# Tuning a minibinder against an anti-sigma factor antagonist

The target is an anti-sigma factor antagonist from Streptomyces.

Target sequence: MTARQVGDAIVLALRGDLDLESIAPLAPAVGEAGRTVTGPVVVDLSGVDFADSTTVNVLLRARGELGARLRLAQPSAFVRRLFDVIGLEQALPVYETVEDALAVTGPAG

Starting binder sequence: SEEIKRELRKLRGQLHMPSVRELILFIMALLNTAFAAMDNMEPEIRREIRFLLEKAEEGYEKLEPKMDDFERNFAKRLIRSIKKVLEATQ

The two are predicted to dock like this:
Amino acid sequence: MTARQVGDAIVLALRGDLDLESIAPLAPAVGEAGRTVTGPVVVDLSGVDFADSTTVNVLLRARGELGARLRLAQPSAFVRRLFDVIGLEQALPVYETVEDALAVTGPAG
Amino acid sequence: SEEIKRELRKLRGQLHMPSVRELILFIMALLNTAFAAMDNMEPEIRREIRFLLEKAEEGYEKLEPKMDDFERNFAKRLIRSIKKVLEATQ
Repeated sequence: MTARQVGDAIVLALRGDLDLESIAPLAPAVGEAGRTVTGPVVVDLSGVDFADSTTVNVLLRARGELGARLRLAQPSAFVRRLFDVIGLEQALPVYETVEDALAVTGPAG
Repeated sequence: SEEIKRELRKLRGQLHMPSVRELILFIMALLNTAFAAMDNMEPEIRREIRFLLEKAEEGYEKLEPKMDDFERNFAKRLIRSIKKVLEATQ
């Protein structure tokens, strides 16, 4: 997982498998990003090979805390299928690219 | 805790898993509940998680012929994660 600041936003790039053994850093990182900037916190999902309900739960809690500032972008084929199965896209808008997620001005949605 | 017990009671009411989607959602909720319980796994909670996992495995065997590769691998990996929680908290 890596973070980069882009203007008033932070992009968190996730990589590999997100499961009970690797999920621990995600919630703190999203929280820290939200406190570091005033703009969006974009989660780049392009490198995610696997995720489960522990990851989904962290993202949903982060959406509750950050509201429209939390944006998901670039879902991998795996993530796209997972979100389709559980119907997550209504709760958490997903952008095709990080650039799309960064381009949204003001409150998303 | 009482919240964990409440979630387990909800899952016990959902043992009629007629579709692959409902089975996957059930297993996902069970993993989330088991993960939440890891810090202080009570014997009653462990027994209930194990019972619900057995029911999920029965559902998996019944529904597996209707699954595609994604669903099969995902469900199996979640089941494995729940077993890891039970093993780590013995």

All structures and binding outcomes here are computed predictions, not measurements.

## Contacts along binder helices 2 and 4

Trial 1. Does mutating the starting binder with M28T+D68Q favour predicted binding or disfavour it?

Result: Disfavours it greatly, leaving no reliable complex. Binder M28 rests against target S53, L82 and I86, and binder D68 pairs with target R81. Threonine's shorter reach or the lost negative charge could be responsible. The starting design remains the running best.

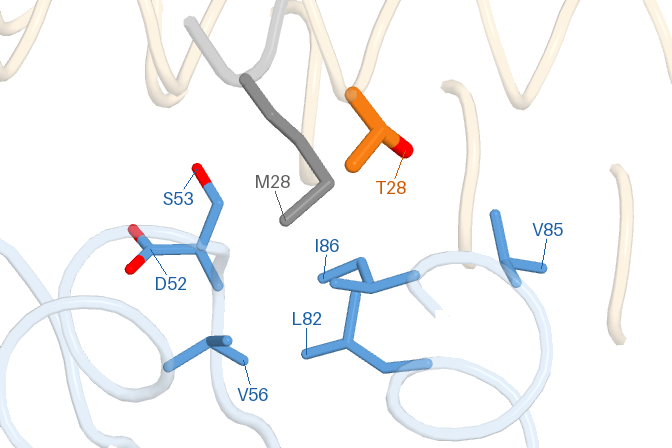
M28T near target S53, L82 and I86, with the old side chain gray, the new one orange and target residues blue. Each close-up shows one of several predicted models, with close polar atoms joined by dashes; the description keeps to bonds found in a majority of the models.

Trial 2. Is modelled complex formation favoured or disfavoured by I4V?

Result: Neither, it seems. This helix 1 position makes no lasting target contact with either side chain, and the mutation is not kept.

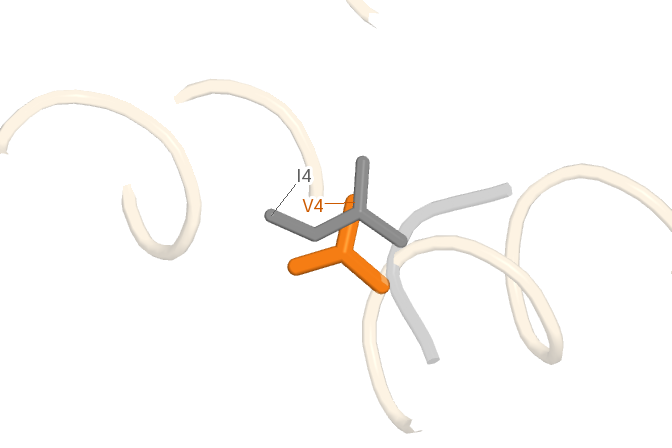
I4V, with no target residue close enough to draw.

Trial 3. What is L25F+F70I+F74M expected to do to binding?

Result: Diminish it. Binder position 25 shifts from target I86 to V85, position 70 loses target L82, and position 74 loses target F50 and D52. New contacts, including binder I70 with target A77, apparently fail to compensate.

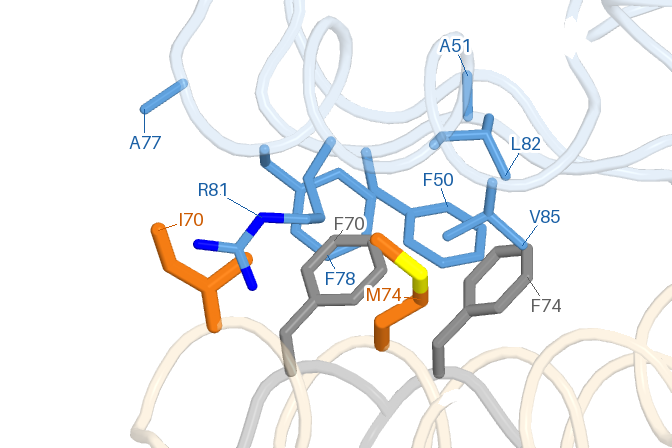
F74M and F70I beside target F50, F78, R81 and L82.

Trial 4. Would M28Y+F70E+L78Y tighten or loosen the predicted grip?

Result: Loosen it drastically, with no dependable placement. Binder F70 lies against target F78, R81 and L82, a largely greasy patch that probably suits glutamate poorly. The tyrosines may also crowd target S53 and D52.

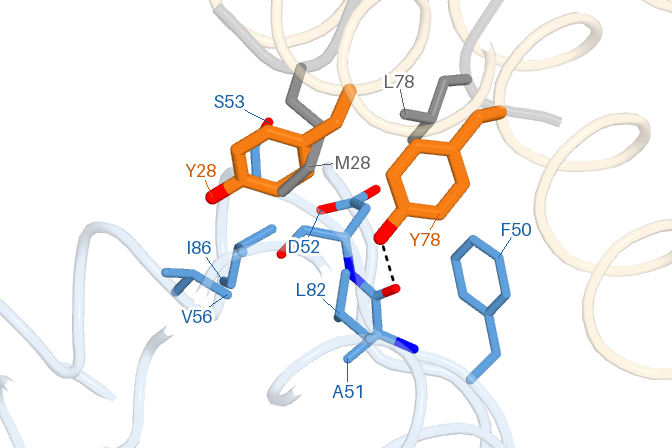
M28Y and L78Y near target D52, S53 and L82.

Trial 5. Does L25I+T33V+E71A belong under stronger binder, weaker binder or no change?

Result: Weaker binder, by prediction. Binder position 25 loses target I86, and position 71 loses its salt bridge to target R81. Either loss could matter, while position 33 has no stable contact before or after.

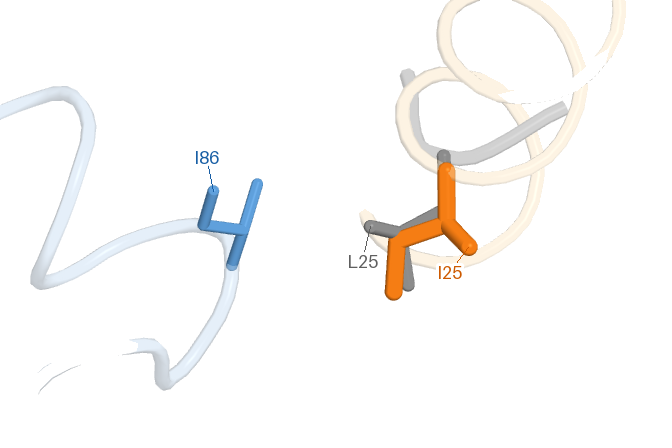
L25I beside target I86.

Trial 6. Consider F74D. Does it raise, lower or preserve computed binding?

Result: Lowers it sharply, and no convincing complex forms. The binder's ring sits among target F50, D52, F78 and L82. Aspartate probably leaves that space unfilled and repels target D52.

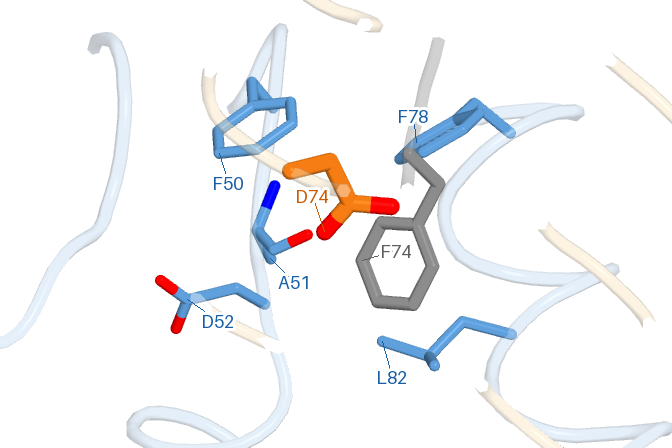
F74D among target F50, D52, F78 and L82.

Trial 7. Does F74R+S81E favour modelled binding or disfavour it?

Result: Strongly disfavours it, leaving the binder's position uncertain. A positive charge may suit the hydrophobic surroundings of binder F74 no better than a negative one. Binder S81 only grazes target L20, but its replacement could contribute.

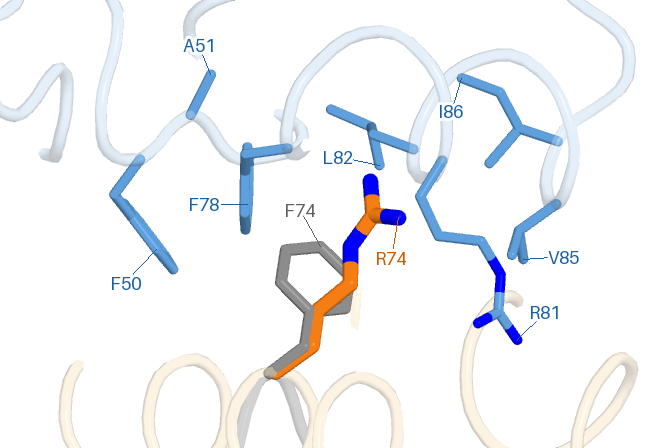
F74R, overlaid on the earlier design's pose, near target F50, F78 and L82.

Trial 8. Is complex formation favoured or disfavoured by M28R+F35Y+S81R?

Result: Heavily disfavoured in the prediction, which finds no trustworthy arrangement. Arginine at binder position 28 would bring charge towards target L82 and I86, a plausible penalty. The other mutations, both near target L20, cannot be judged separately here.

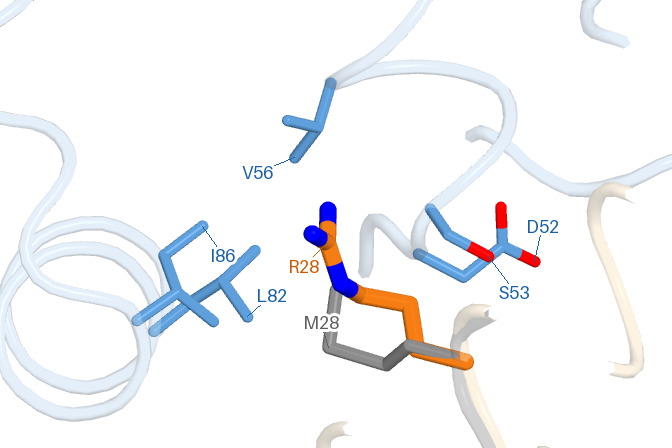
M28R, overlaid on the earlier design's pose, near target S53, L82 and I86.

Trial 9. What is R21F+F74M+R77V predicted to do to binding?

Result: Diminish it severely, with no reliable docking. Binder R21 hydrogen-bonds to the backbone of target V85, and binder R77 forms salt bridges with target D17 and D19. Their nonpolar replacements can do neither, and position 74 loses its ring too.

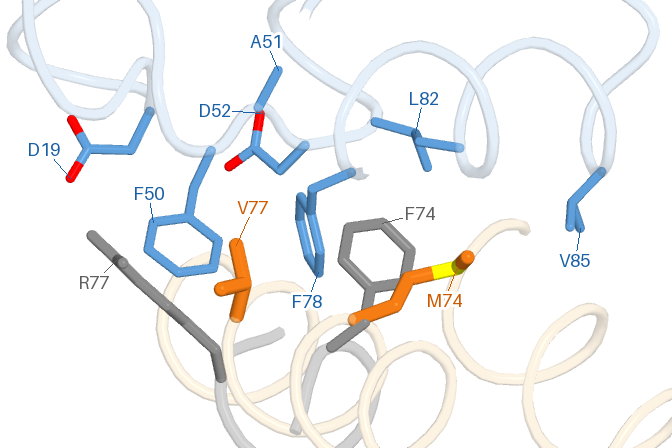
F74M and R77V near target D19, F50 and F78.

Trial 10. Would I24T+L25K tighten or loosen the modelled grip?

Result: Loosen it greatly, leaving no clear placement. Binder I24 brushes target V85, and binder L25 leans on target I86. Polar and charged replacements probably cover these nonpolar residues poorly.

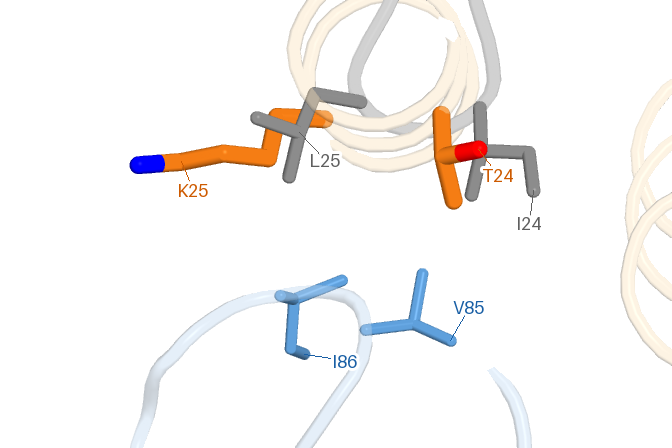
L25K and I24T beside target V85 and I86.

Trial 11. Where does F70M fall: stronger binder, weaker binder or no change?

Result: A much weaker predicted binder, without a credible complex. Methionine is hydrophobic too, so the fit against target F78, R81 and L82 seems to depend on phenylalanine's broad, rigid shape.

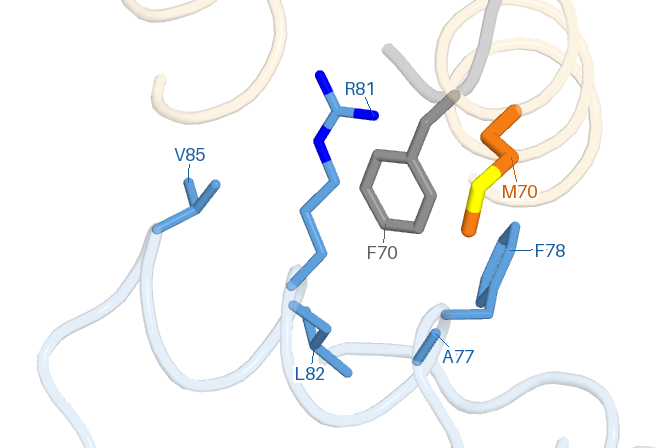
F70M against target F78, R81 and L82.

## Binder helix 2, from target T54 to V85

Trial 12. Does I24V+L31K+N32L raise, lower or preserve predicted binding?

Result: Lowers it steeply, with no settled arrangement. Binder L31 touches target D52 and T54, and binder N32 meets target N57. Reversing the polarity of both may spoil that fit, while valine shortens the reach towards target V85.

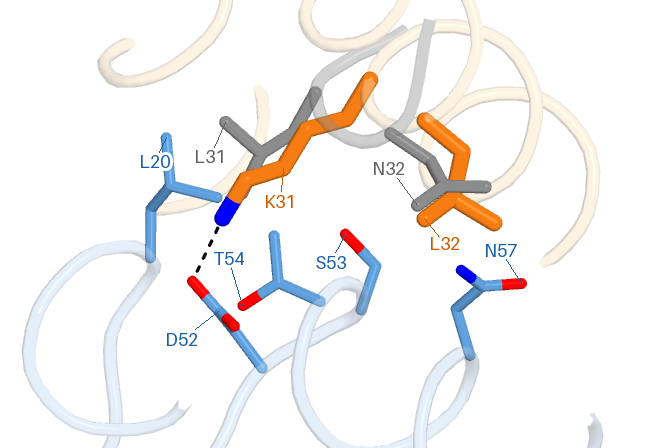
L31K and N32L near target D52, T54 and N57.

Trial 13. Does F35Y alone favour computed binding or disfavour it?

Result: Favours it, and this becomes the running best. The ring still meets target L20 and T54, though no longer I23. Elsewhere, binder R21 gains a hydrogen bond to the backbone of target I86 and binder N32 gains one to target N57, while binder K84 loses its salt bridge to target E21. The new hydroxyl has no evident partner, so the benefit may come from a small repositioning.

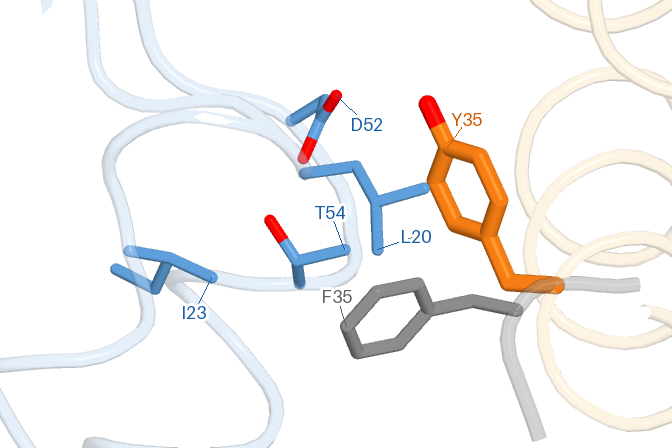
F35Y beside target L20, I23 and T54.

Trial 14. Is predicted complex formation favoured or disfavoured by R21K+I24G+L25T?

Result: Strongly disfavoured, with no dependable complex. All three binder residues hold target V85 or I86. Lysine offers fewer hydrogen-bond donors than arginine, the smaller residues offer less packing surface, and glycine may destabilise the helix.

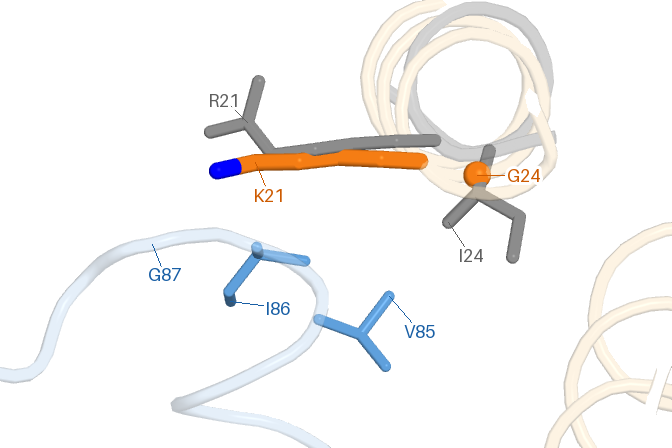
R21K and I24G near target V85, I86 and G87.

## The target surface around F50 and L20

Trial 15. What is L15I+T33V+R77Y expected to do to binding?

Result: Enhance it, and all three join F35Y in the running best. Binder position 77 keeps target F50 but trades salt bridges with target D17 and D19 for packing and a hydrogen bond with target D52. Binder positions 15 and 33 make no lasting contact, though indirect contributions cannot be excluded.

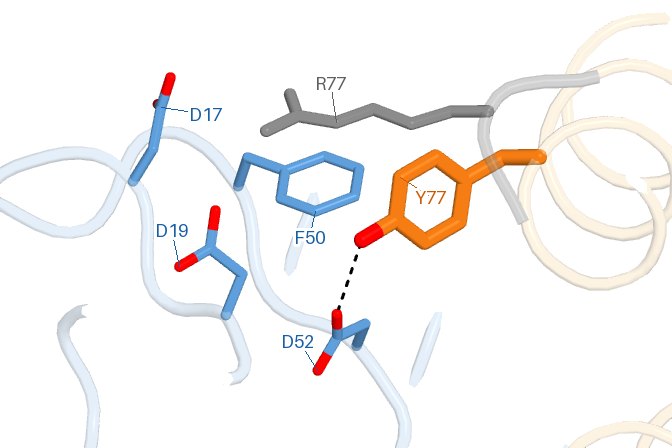
R77Y near target D17, D19, F50 and D52.

Trial 16. Would F74Y+L78I tighten or loosen the predicted grip?

Result: Tighten it, and both enter the running best. Binder position 74 keeps target L82, exchanges target D52 for F50 and F78, and gains a hydrogen bond to the backbone of target A51. Binder position 78, previously just brushing target S53, now meets target D52 as binder Y77 lets go of it. Tyrosine seems to add a polar anchor without sacrificing the ring, but either mutation could supply the gain.

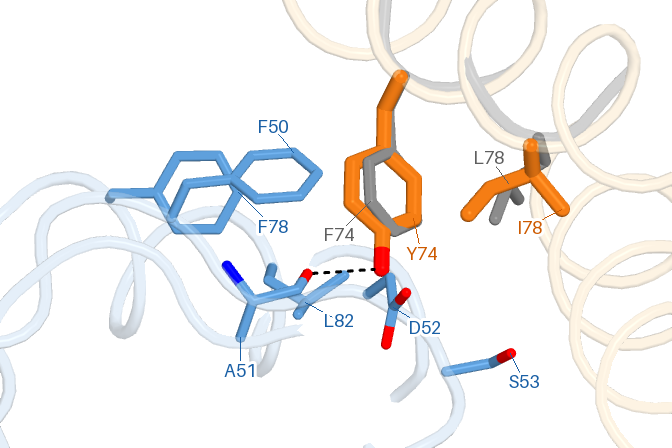
F74Y and L78I among target F50, A51, D52 and F78.

Trial 17. Does L25I+Y35V+Y77F give a stronger binder, a weaker binder or no change?

Result: A far weaker binder in the prediction, with no reliable placement, so the running best stands. Valine removes the ring covering target L20 and T54, and binder I25 missed target I86 in trial 5. Both are plausible causes, as is the hydroxyl lost at binder position 77.

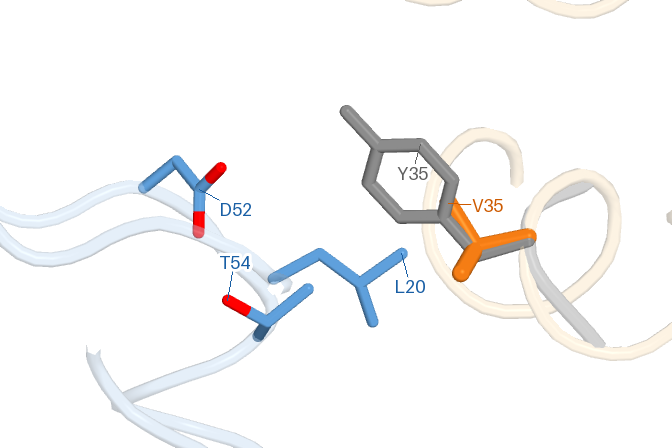
Y35V, overlaid on the earlier design's pose, near target L20, D52 and T54.

## The whole interface

Which design is best overall?

The design from trial 16, carrying L15I+T33V+F35Y+F74Y+R77Y+L78I, is predicted to bind far better than the start, with a confidently modelled interface.

Its sequence: SEEIKRELRKLRGQIHMPSVRELILFIMALLNVAYAAMDNMEPEIRREIRFLLEKAEEGYEKLEPKMDDFERNYAKYIIRSIKKVLEATQ

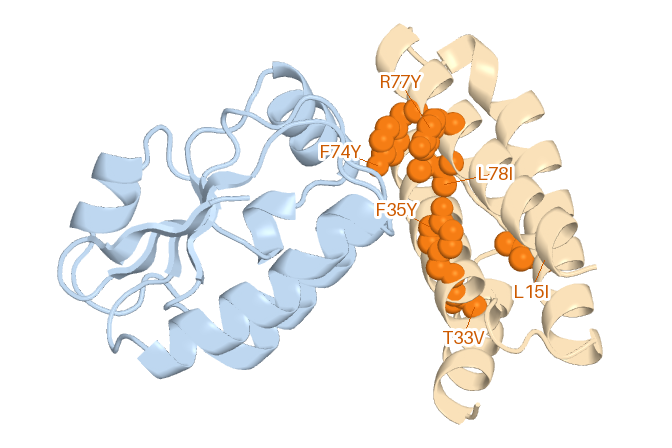
The final complex, with the target pale blue, the binder pale orange and side chains changed from the start as orange spheres.

What does this target want from a binder?

On binder helix 4, the predictions favour aromatic rings: F70 against target F78 and L82, Y74 reaching the backbone of target A51, and Y77 on target F50. Beside them, the best design sets I78 against target D52 and keeps the acidic loop residue D68 paired with target R81.

On helix 2, they favour nonpolar I24, L25 and M28 over target V85 and I86, and tyrosine at position 35 over target L20 and T54. Binder R21 hydrogen-bonds to the target backbone at D84 and V85, and binder N32 does so at target S53 and T54.

The clearest things to avoid, each tested alone, are methionine at binder position 70 and aspartate at 74. Combined mutations also argue, less directly, against charge at 25, 28, 31 or 70, replacing R21, L25 or M28, and removing the ring at 35.